The target is an XRE family transcriptional regulator from Chromobacterium.

Target sequence: MKLNTMTAQERKALAEAAGTDHVYLYQCGAGLRKPSPDLCRRIVKADPRFLLSDLRPDIWDANTSVAVSSNDECMNSEVQS

Starting antibody Fv, with heavy (HC) and light (LC) chains each numbered sequentially: VH: EVQLVESGGGLVQPGGSLRLSCAASGFTVDKHWIHWVRQAPGKGLEWVASIHPEEDITSYADSVKGRFTISADTSKNTAYLQMNSLRAEDTAVYYCARGPGADVPVPFAKFYMAYWGQGTLVTVSS VL: DIQMTQSPSSLSASVGDRVTITCRASQSIDSNLAWYQQKPGKAPKLLIYSASNLQSGVPSRFSGSRSGTDFTLTISSLQPEDFATYYCQQLDGHFIYTFGQGTKVEIK

Predicted complex (target, then binder):
């Protein structure tokens, strides 16, 4: 699932559910900005069609339980709830 | 055929107001980025404002913030630039422009200005 | 804010010459840069988008390249119709657009 394939209405609804701004989600989907790891987690929680790796492939492997980078304070699946 | 036609330019005194129109044909204005770019006589290009009506996004150059308002009326397929508190330095040809169509393979390309109108002259002078 | 420095401000060249125009960004902008051509009394025309992609209908003698924060427009063999002013333009992440100062290309 990708932010840039959503309609404007869908992206606005996701922004509300994830506690962010629809302009910021538009910027992220356009590649102008990168969503923070925390925002990525809120997006996946709000819409489980997203994988963390869809939003930040530089941080997360295609499996959403494992970080591929140490640029963020990622945790093992045993610690994450 | 994609066309943009600007109108509403003219002579106005400092402190005055003008509204420019950008009538669009060949596409629906609400689904595209629409830009205003100006060029003072003998000078370079200066971006003024942009709107994406459906996304509800607007952006302004610092030189015009608080004085200019960009808007769109989907029912008339027209974008507008309301210019208030005009100054001599606002004298320019004003162009409206649209980004590339959906056939562009790179997502960032949609923000560049592929289609331009002919321009309308605004002169701010006593 | 990102500053764009375009050089030279003007140049004179002969038909057939290779012409190079440079824009430098004050910080990284990835490949978020376009090139425009403007002839006297006309609206600008998009030549290159995303640093190196040729816009449809633009002759192949035009090309764009990037090296770090340096962006280059090249005309491989100047033609009489290429007599114009050229602008680079960038977009930042907050939808602020900045044009370079322009480069006027004159035929000798």
């Amino acid at each position: 699932m990708k932010l840039n394939t959503m309609t404007a209405q869908e992206r606005k609804a996701l922004a509300e559910a994830a506690g962010t701004d629809h302009v910021y989600l538009y910027q992220c989907g356009a590649g102008l900005r990168k969503p923070s790891p925390d925002l990525c987690r809120r997006i996946v929680k709000a819409d489980p069609r997203f994988l963390l790796s869809d939003l930040r492939p530089d941080i997360w492997d295609a499996n959403t339980s494992v970080a591929v980078s140490s640029n963020d304070e990622c945790m093992n699946s045993e610690v994450q709830s | 055929e994609v066309q943009l036609v600007e109108s509403g330019g003219g002579l106005v005194q400092p402190g005055g107001s003008l509204r420019l129109s950008c009538a669009a044909s060949g596409f629906t204005v609400d689904k595209h980025w629409i830009h205003w770019v100006r060029q003072a006589p003998g000078k370079g290009l200066e971006w003024v404002a942009s709107i994406h009506p459906e996304e509800d996004i607007t952006s302004y150059a610092d030189s015009v913030k608080g004085r200019f308002t960009i808007s769109a009326d989907t029912s008339k397929n027209t974008a507008y630039l309301q210019m208030n508190s005009l100054r001599a330095e606002d004298t320019a040809v004003y162009y409206c422009a649209r980004g590339p169509g959906a056939d562009v393979p790179v997502p960032f390309a949609k923000f560049y200005m592929a289609y331009w109108g002919q321009g309308t002259l605004v002169t701010v002078s006593s | 804010d990102i500053q764009m420095t375009q050089s030279p401000s003007s140049l004179s060249a002969s038909v057939g010459d290779r012409v190079t125009i440079t824009c430098r960004a004050s910080q990284s902008i990835d490949s978020n840069l376009a090139w425009y051509q403007q002839k006297p009394g006309k609206a600008p025309k998009l030549l290159i988008y995303s640093a190196s992609n040729l816009q449809s209908g633009v002759p192949s003698r035009f090309s764009g390249s990037r090296s770090g924060t340096d962006f280059t427009l090249t005309i491989s063999s100047l033609q009489p119709e290429d007599f114009a002013t050229y602008y680079c333009q960038q977009l930042d992440g907050h939808f602020i657009y900045t044009f370079g100062q322009g480069t006027k290309v004159e035929i000798k």

All structures and outcomes here are computed predictions, with no laboratory measurement behind them.

## Variant 1: HC His52, LC His94 and LC Phe95

The substitutions are HC His52 to Arg, LC His94 to Ser and LC Phe95 to Tyr. The histidines only graze the target, whereas the phenylalanine rests against its Tyr26, Gln27 and Leu32. There is reason to expect that the combination makes binding much weaker, so the starting design remains the running best. No reliable complex emerges, and the loss cannot be traced to one substitution.

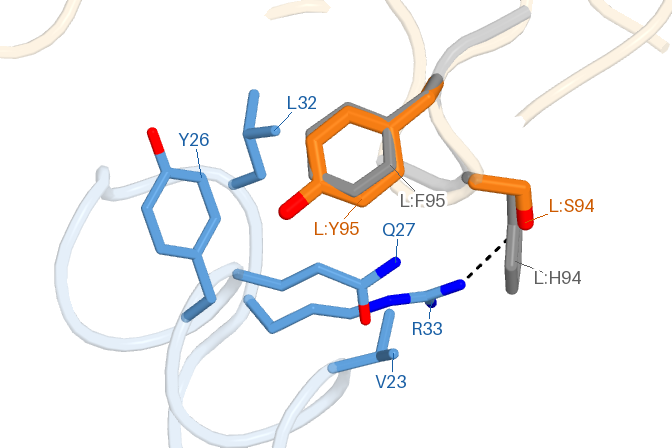
LC Phe95 to Tyr and LC His94 to Ser near target Tyr26, Gln27, Leu32 and Arg33, with old side chains gray, new ones orange and target residues blue. In every panel, a dashed line is a polar contact in that particular model; only those that persist from model to model count as bonds in the text.

## Variant 2: LC Phe95

LC Phe95 to Leu replaces the ring lying against target Tyr26, Gln27 and Leu32. Applied to the running best, it is predicted to favor binding and is carried forward. Leucine keeps the contacts with target Gln27 and Leu32. Nearby, LC His94 settles against target Arg33, while LC Gly93 loses a backbone hydrogen bond to target Gln27. A smaller hydrophobic side chain may let the loop sit more comfortably.

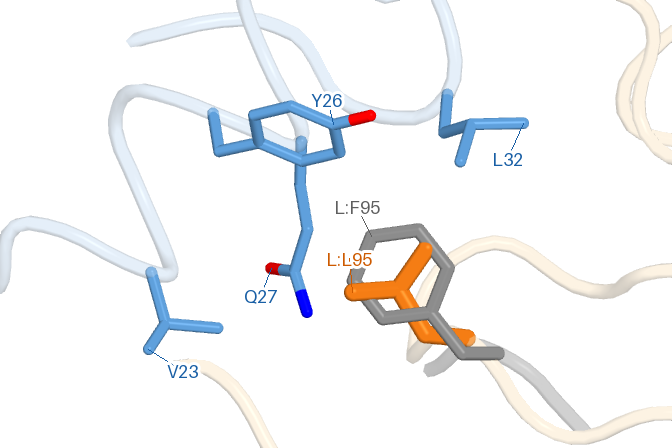
LC Phe95 to Leu beside target Val23, Tyr26, Gln27 and Leu32.

## Variant 3: HC Glu54, HC Asp56 and LC Asp92

This variant combines HC Glu54 to Asp, HC Asp56 to Glu and LC Asp92 to Pro. The original HC residues form backbone hydrogen bonds with target Lys12 and His22, respectively, and LC Asp92 brushes target Leu32. Should the binder carry all three, its predicted affinity holds roughly steady, and they are not kept. Both bonds persist, and HC Glu56 adds a salt bridge to target Lys12, perhaps too exposed to water to contribute much.

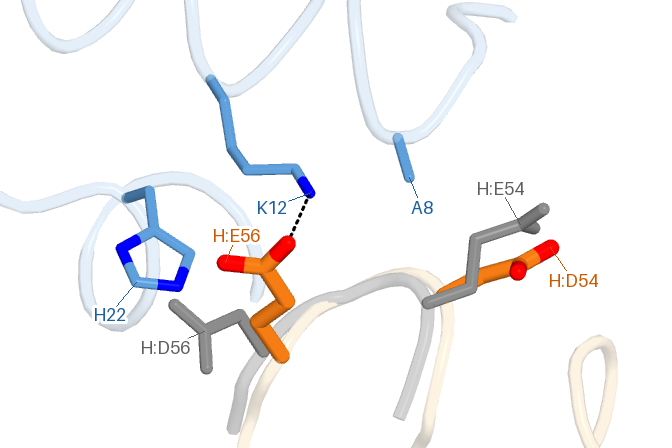
HC Asp56 to Glu and HC Glu54 to Asp near target Ala8, Lys12 and His22.

## Variant 4: HC Ile57

HC Ile57 to His alters a residue seated against target Val23 and Tyr26. Binding is expected to become much weaker, and the running best stands. The variant cannot be placed on the target with confidence. A polar ring probably suits this hydrophobic patch less well than a branched hydrocarbon.

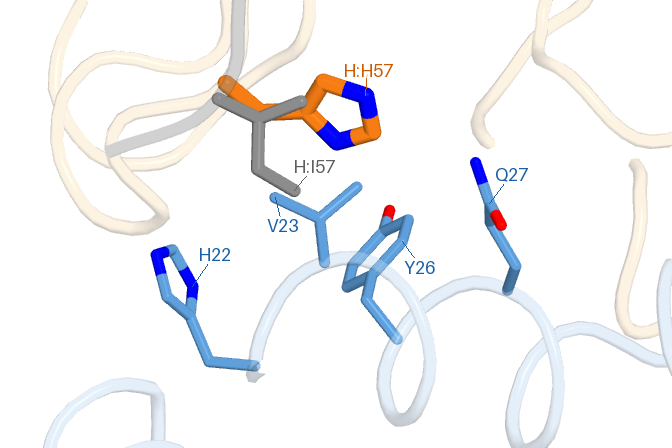
HC Ile57 to His beside target His22, Val23, Tyr26 and Gln27.

## Variant 5: HC Ile57, LC Ile29 and LC Gly93

HC Ile57 to Thr accompanies LC Ile29 to Leu and LC Gly93 to Ala. HC Ile57 contacts target Val23 and Tyr26, LC Ile29 has no lasting target contact, and LC Gly93 skims target Gln27, Leu32 and Arg33. Applied to the running best, the set strongly disfavors modelled binding and is dropped. No dependable pose results. Threonine's polarity is a plausible cause, although the LC substitutions may contribute.

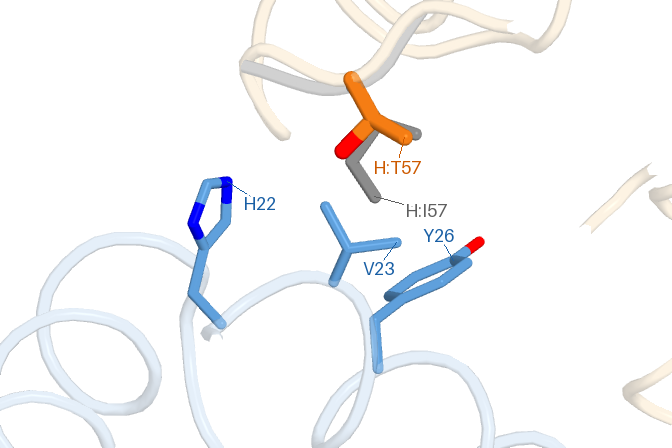
HC Ile57 to Thr beside target His22, Val23 and Tyr26.

## Variant 6: HC Glu55

HC Glu55 to Arg reverses a charge. The glutamate forms a salt bridge with target Arg11, lies against target Ala8 and Tyr26, and shares a backbone hydrogen bond with target His22. Should the binder carry arginine here, its computed affinity falls sharply, so glutamate stays. The binding mode becomes uncertain, probably because attraction to target Arg11 turns into repulsion.

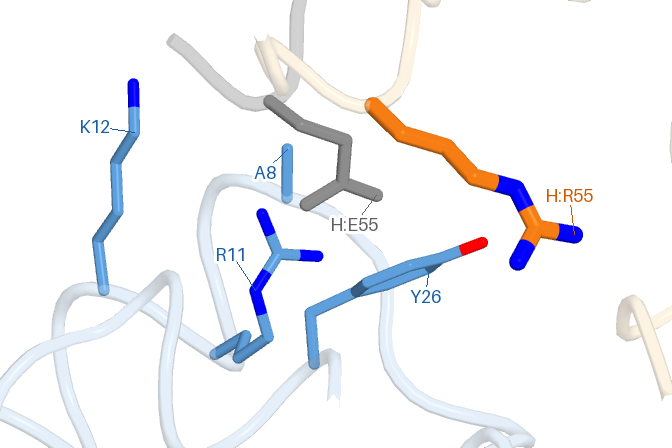
HC Glu55 to Arg among target Ala8, Arg11, Lys12 and Tyr26.

## Variant 7: HC Ile57

HC Ile57 to Val removes one carbon from the side chain touching target Val23 and Tyr26. There is reason to expect that this weakens binding, and isoleucine is retained. Valine reaches both residues, and contacts even appear elsewhere, so the contacts alone do not explain the decline. The shorter side chain may cover the patch less completely.

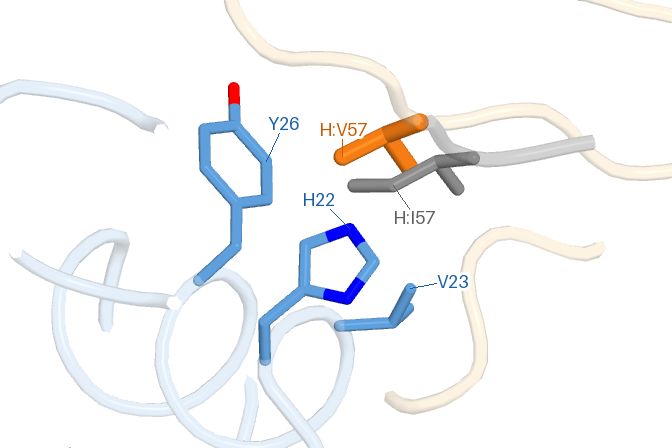
HC Ile57 to Val beside target His22, Val23 and Tyr26.

## Variant 8: HC Ile57, LC Leu91 and LC Asp92

Here HC Ile57 to Leu joins LC Leu91 to His and LC Asp92 to Pro. The isoleucine meets target Val23 and Tyr26, while LC Leu91 presses on target Leu32 and LC Asp92 grazes it. Applied together, the substitutions are predicted to disfavor binding strongly and are discarded. HC Leu57 keeps both partners, but LC His91 scarcely reaches target Leu32 and LC Pro92 makes no stable contact. Poorer burial of target Leu32 may matter, as may the altered branching at HC position 57.

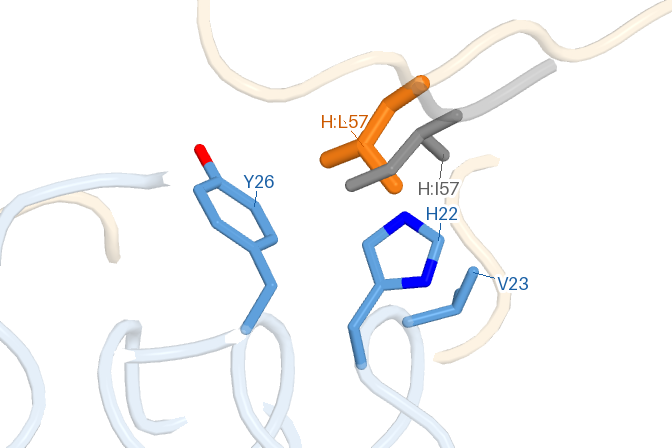
HC Ile57 to Leu beside target His22, Val23 and Tyr26.

## Variant 9: HC Phe111

HC Phe111 to Ile replaces a ring resting on target Ala30 and Leu32. Should the binder carry it, affinity is expected to stay about level, and the running best is unchanged. Isoleucine makes no persistent target contact, which suggests that the ring's packing contributes little.

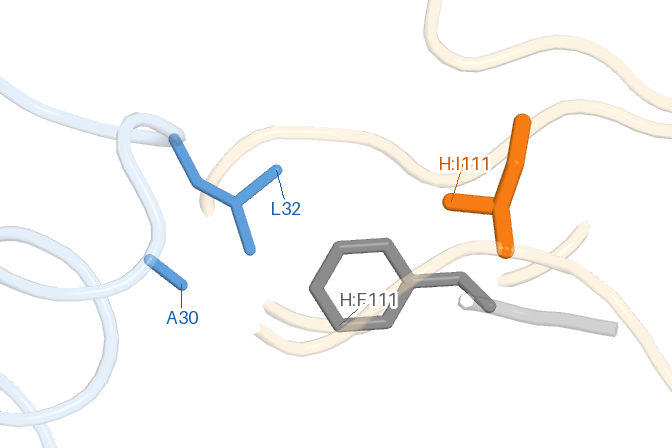
HC Phe111 to Ile near target Ala30 and Leu32.

## Variant 10: HC Pro107

HC Pro107 to Asp puts a charge where proline lightly touches target Ala30. There is reason to expect binding that is neither appreciably stronger nor weaker, and proline stays. Aspartate finds no steady partner on the target and is presumably accommodated by solvent.

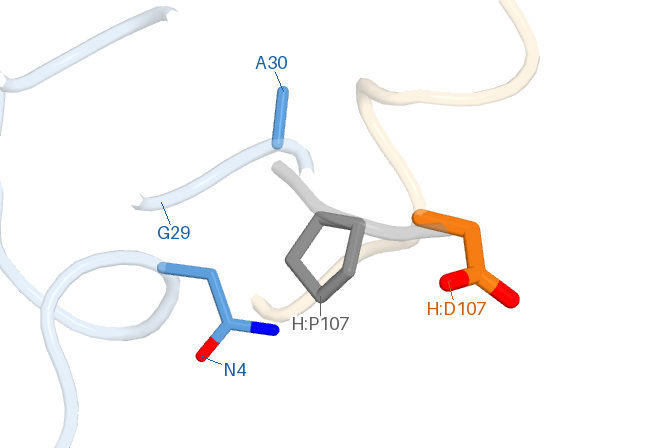
HC Pro107 to Asp near target Asn4, Gly29 and Ala30.

## Variant 11: HC Phe108, HC Phe111 and LC Asn32

The substitutions are HC Phe108 to Trp, HC Phe111 to Leu and LC Asn32 to Arg. In the running best, HC Phe108 lacks stable target contact, HC Phe111 lies on target Ala30 and Leu32, and LC Asn32 brushes that leucine. Applied together, they favor predicted binding, and all are carried forward.

HC Trp108 covers target Ala30, Gly31 and Leu32, and its backbone hydrogen-bonds to that of the alanine. LC Arg32 also leans on target Leu32, which HC Leu111 hardly reaches. The broad indole and arginine's long hydrocarbon stem may enclose this target loop better, though their contributions cannot be separated.

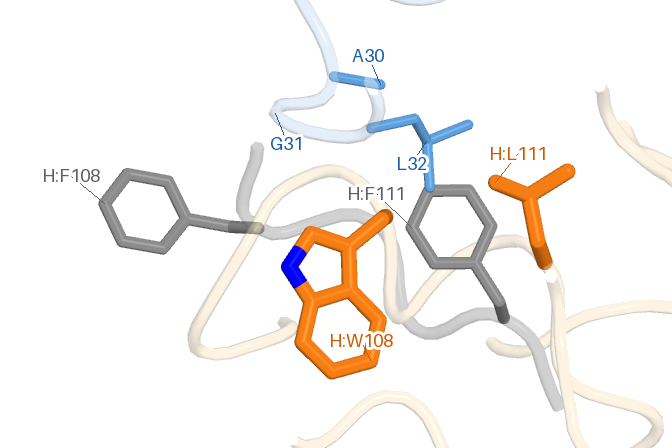
HC Phe108 to Trp and HC Phe111 to Leu near target Ala30, Gly31 and Leu32, with the old binder laid onto the new pose.

## Variant 12: HC Pro107, HC Tyr112 and LC His94

HC Pro107 to Thr comes with HC Tyr112 to Phe and LC His94 to Tyr. The proline now contacts target Asn4 and Ala30, HC Tyr112 has no steady target partner, and the histidine touches and hydrogen-bonds to target Arg33. Should the binder carry this set, its predicted affinity rises, making it the running best.

LC Tyr94 lies against target Arg33 without the hydrogen bond, while HC Phe112 stays clear. HC Thr107 only grazes target Ala30, and HC Trp108 loses its packing there. However, HC Glu54 gains contact with target Ala8, HC Pro105 meets target Asn4, and HC Val106 hydrogen-bonds to that asparagine, backbone to backbone. The gain may reflect a reseated HC loop, an aromatic ring beside a cation, or both.

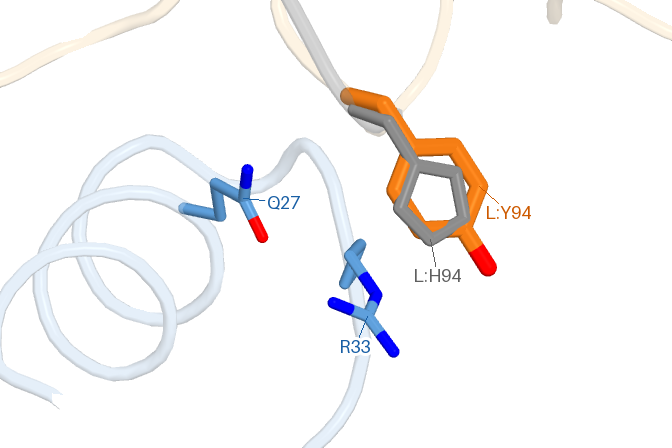
LC His94 to Tyr near target Gln27 and Arg33.

## Variant 13: HC Glu55, HC Pro105 and LC Leu91

This variant introduces HC Glu55 to Asp, HC Pro105 to Arg and LC Leu91 to Arg. The glutamate pairs with target Arg11, the proline contacts target Asn4 and Thr5, and the leucine meets target Leu32. Much weaker binding is expected, so none is kept. No credible complex is obtained. The shorter acid may miss its partner, and either arginine could disrupt close packing.

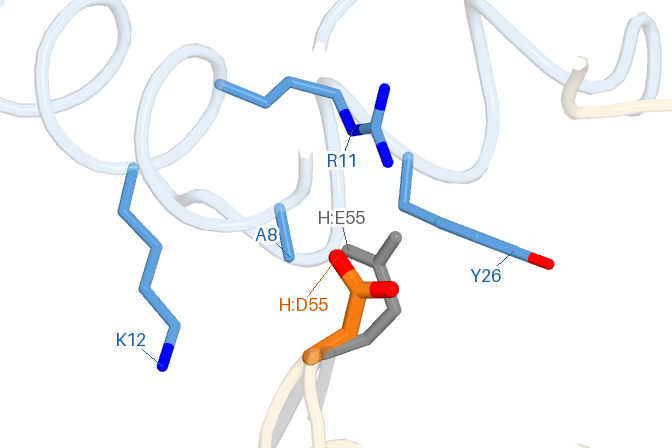
HC Glu55 to Asp near target Ala8, Arg11, Lys12 and Tyr26, with the variant laid onto the earlier pose.

## Variant 14: HC Glu55, HC Leu111 and LC Leu95

HC Glu55 to Pro is combined with HC Leu111 to Lys and LC Leu95 to Pro. The glutamate bridges to target Arg11, HC Leu111 skims target Tyr26 and Leu32, and LC Leu95 rests on target Gln27 and Leu32. Applied to the running best, the set strongly disfavors computed binding and is rejected. Its pose is unresolved, but loss of the salt bridge and loop distortion by proline are plausible causes.

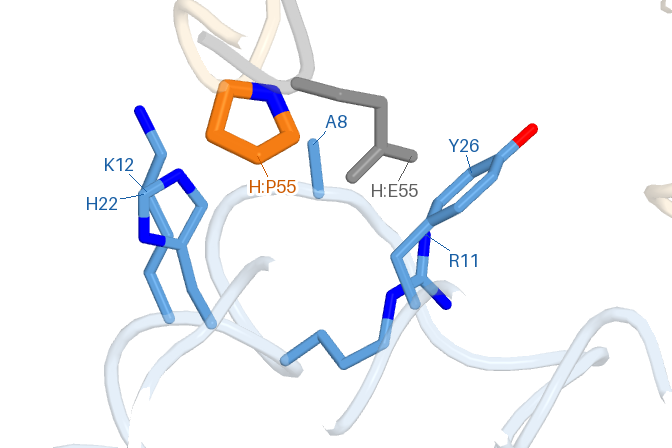
HC Glu55 to Pro near target Ala8, Arg11, His22 and Tyr26, with the variant laid onto the earlier pose.

## Variant 15: HC Ile57, HC Val106 and LC Tyr94

The substitutions are HC Ile57 to Thr, HC Val106 to Ile and LC Tyr94 to Ser. HC Ile57 contacts target Val23 and Tyr26, HC Val106 meets target Asn4, Tyr26 and Ala30, and LC Tyr94 lies on target Arg33. Should the binder carry all three, its modelled affinity falls, and the running best stands. HC Thr57 retains only target Val23. HC Ile106 adds target Gly29 but loses some hydrogen bonding to target Asn4, and LC Ser94 exchanges packing for a hydrogen bond to target Arg33. The lost packing may outweigh the additions.

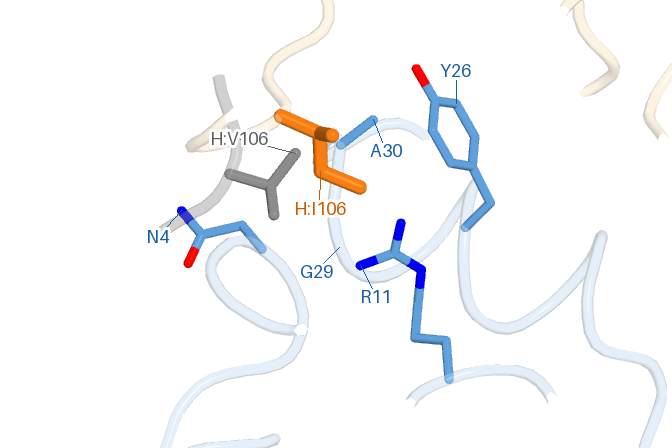
HC Val106 to Ile among target Asn4, Arg11, Tyr26, Gly29 and Ala30.

## What the predictions favor

Variant 12 is the best overall, with predicted binding far better than that of the starting design. It carries HC Thr107, Trp108, Leu111 and Phe112, together with LC Arg32, Tyr94 and Leu95.

Final sequence: VH: EVQLVESGGGLVQPGGSLRLSCAASGFTVDKHWIHWVRQAPGKGLEWVASIHPEEDITSYADSVKGRFTISADTSKNTAYLQMNSLRAEDTAVYYCARGPGADVPVTWAKLFMAYWGQGTLVTVSS VL: DIQMTQSPSSLSASVGDRVTITCRASQSIDSRLAWYQQKPGKAPKLLIYSASNLQSGVPSRFSGSRSGTDFTLTISSLQPEDFATYYCQQLDGYLIYTFGQGTKVEIK

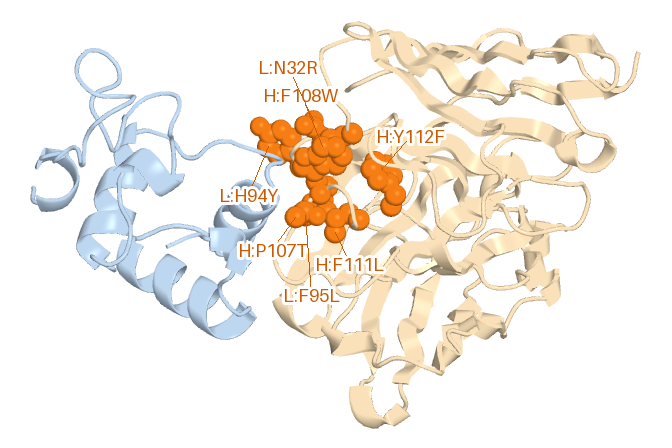
The final complex, with the target pale blue, the binder pale orange and side chains that differ from the start as orange spheres.

The predictions most clearly favor keeping HC Glu55, an acid that reaches target Arg11, and HC Ile57, a branched hydrophobe on target Val23 and Tyr26. HC Trp33 also touches and hydrogen-bonds to that tyrosine, although it is never varied. Around target Leu32, they favor nonpolar packing from LC Leu91 and LC Leu95, with leucine preferred to phenylalanine at the latter. Support for the large side chains of HC Trp108 and LC Arg32 there, for aromatic LC Tyr94 on target Arg33, and for HC Pro105 and Val106 against target Asn4 comes only from combined substitutions.

HC positions 107 and 111 appear more tolerant, and an extra salt bridge or hydrogen bond does not ensure a gain. The predictions argue against a positive charge at HC position 55, a smaller or polar residue at HC position 57 and, less certainly, polar or charged replacements for LC Leu91.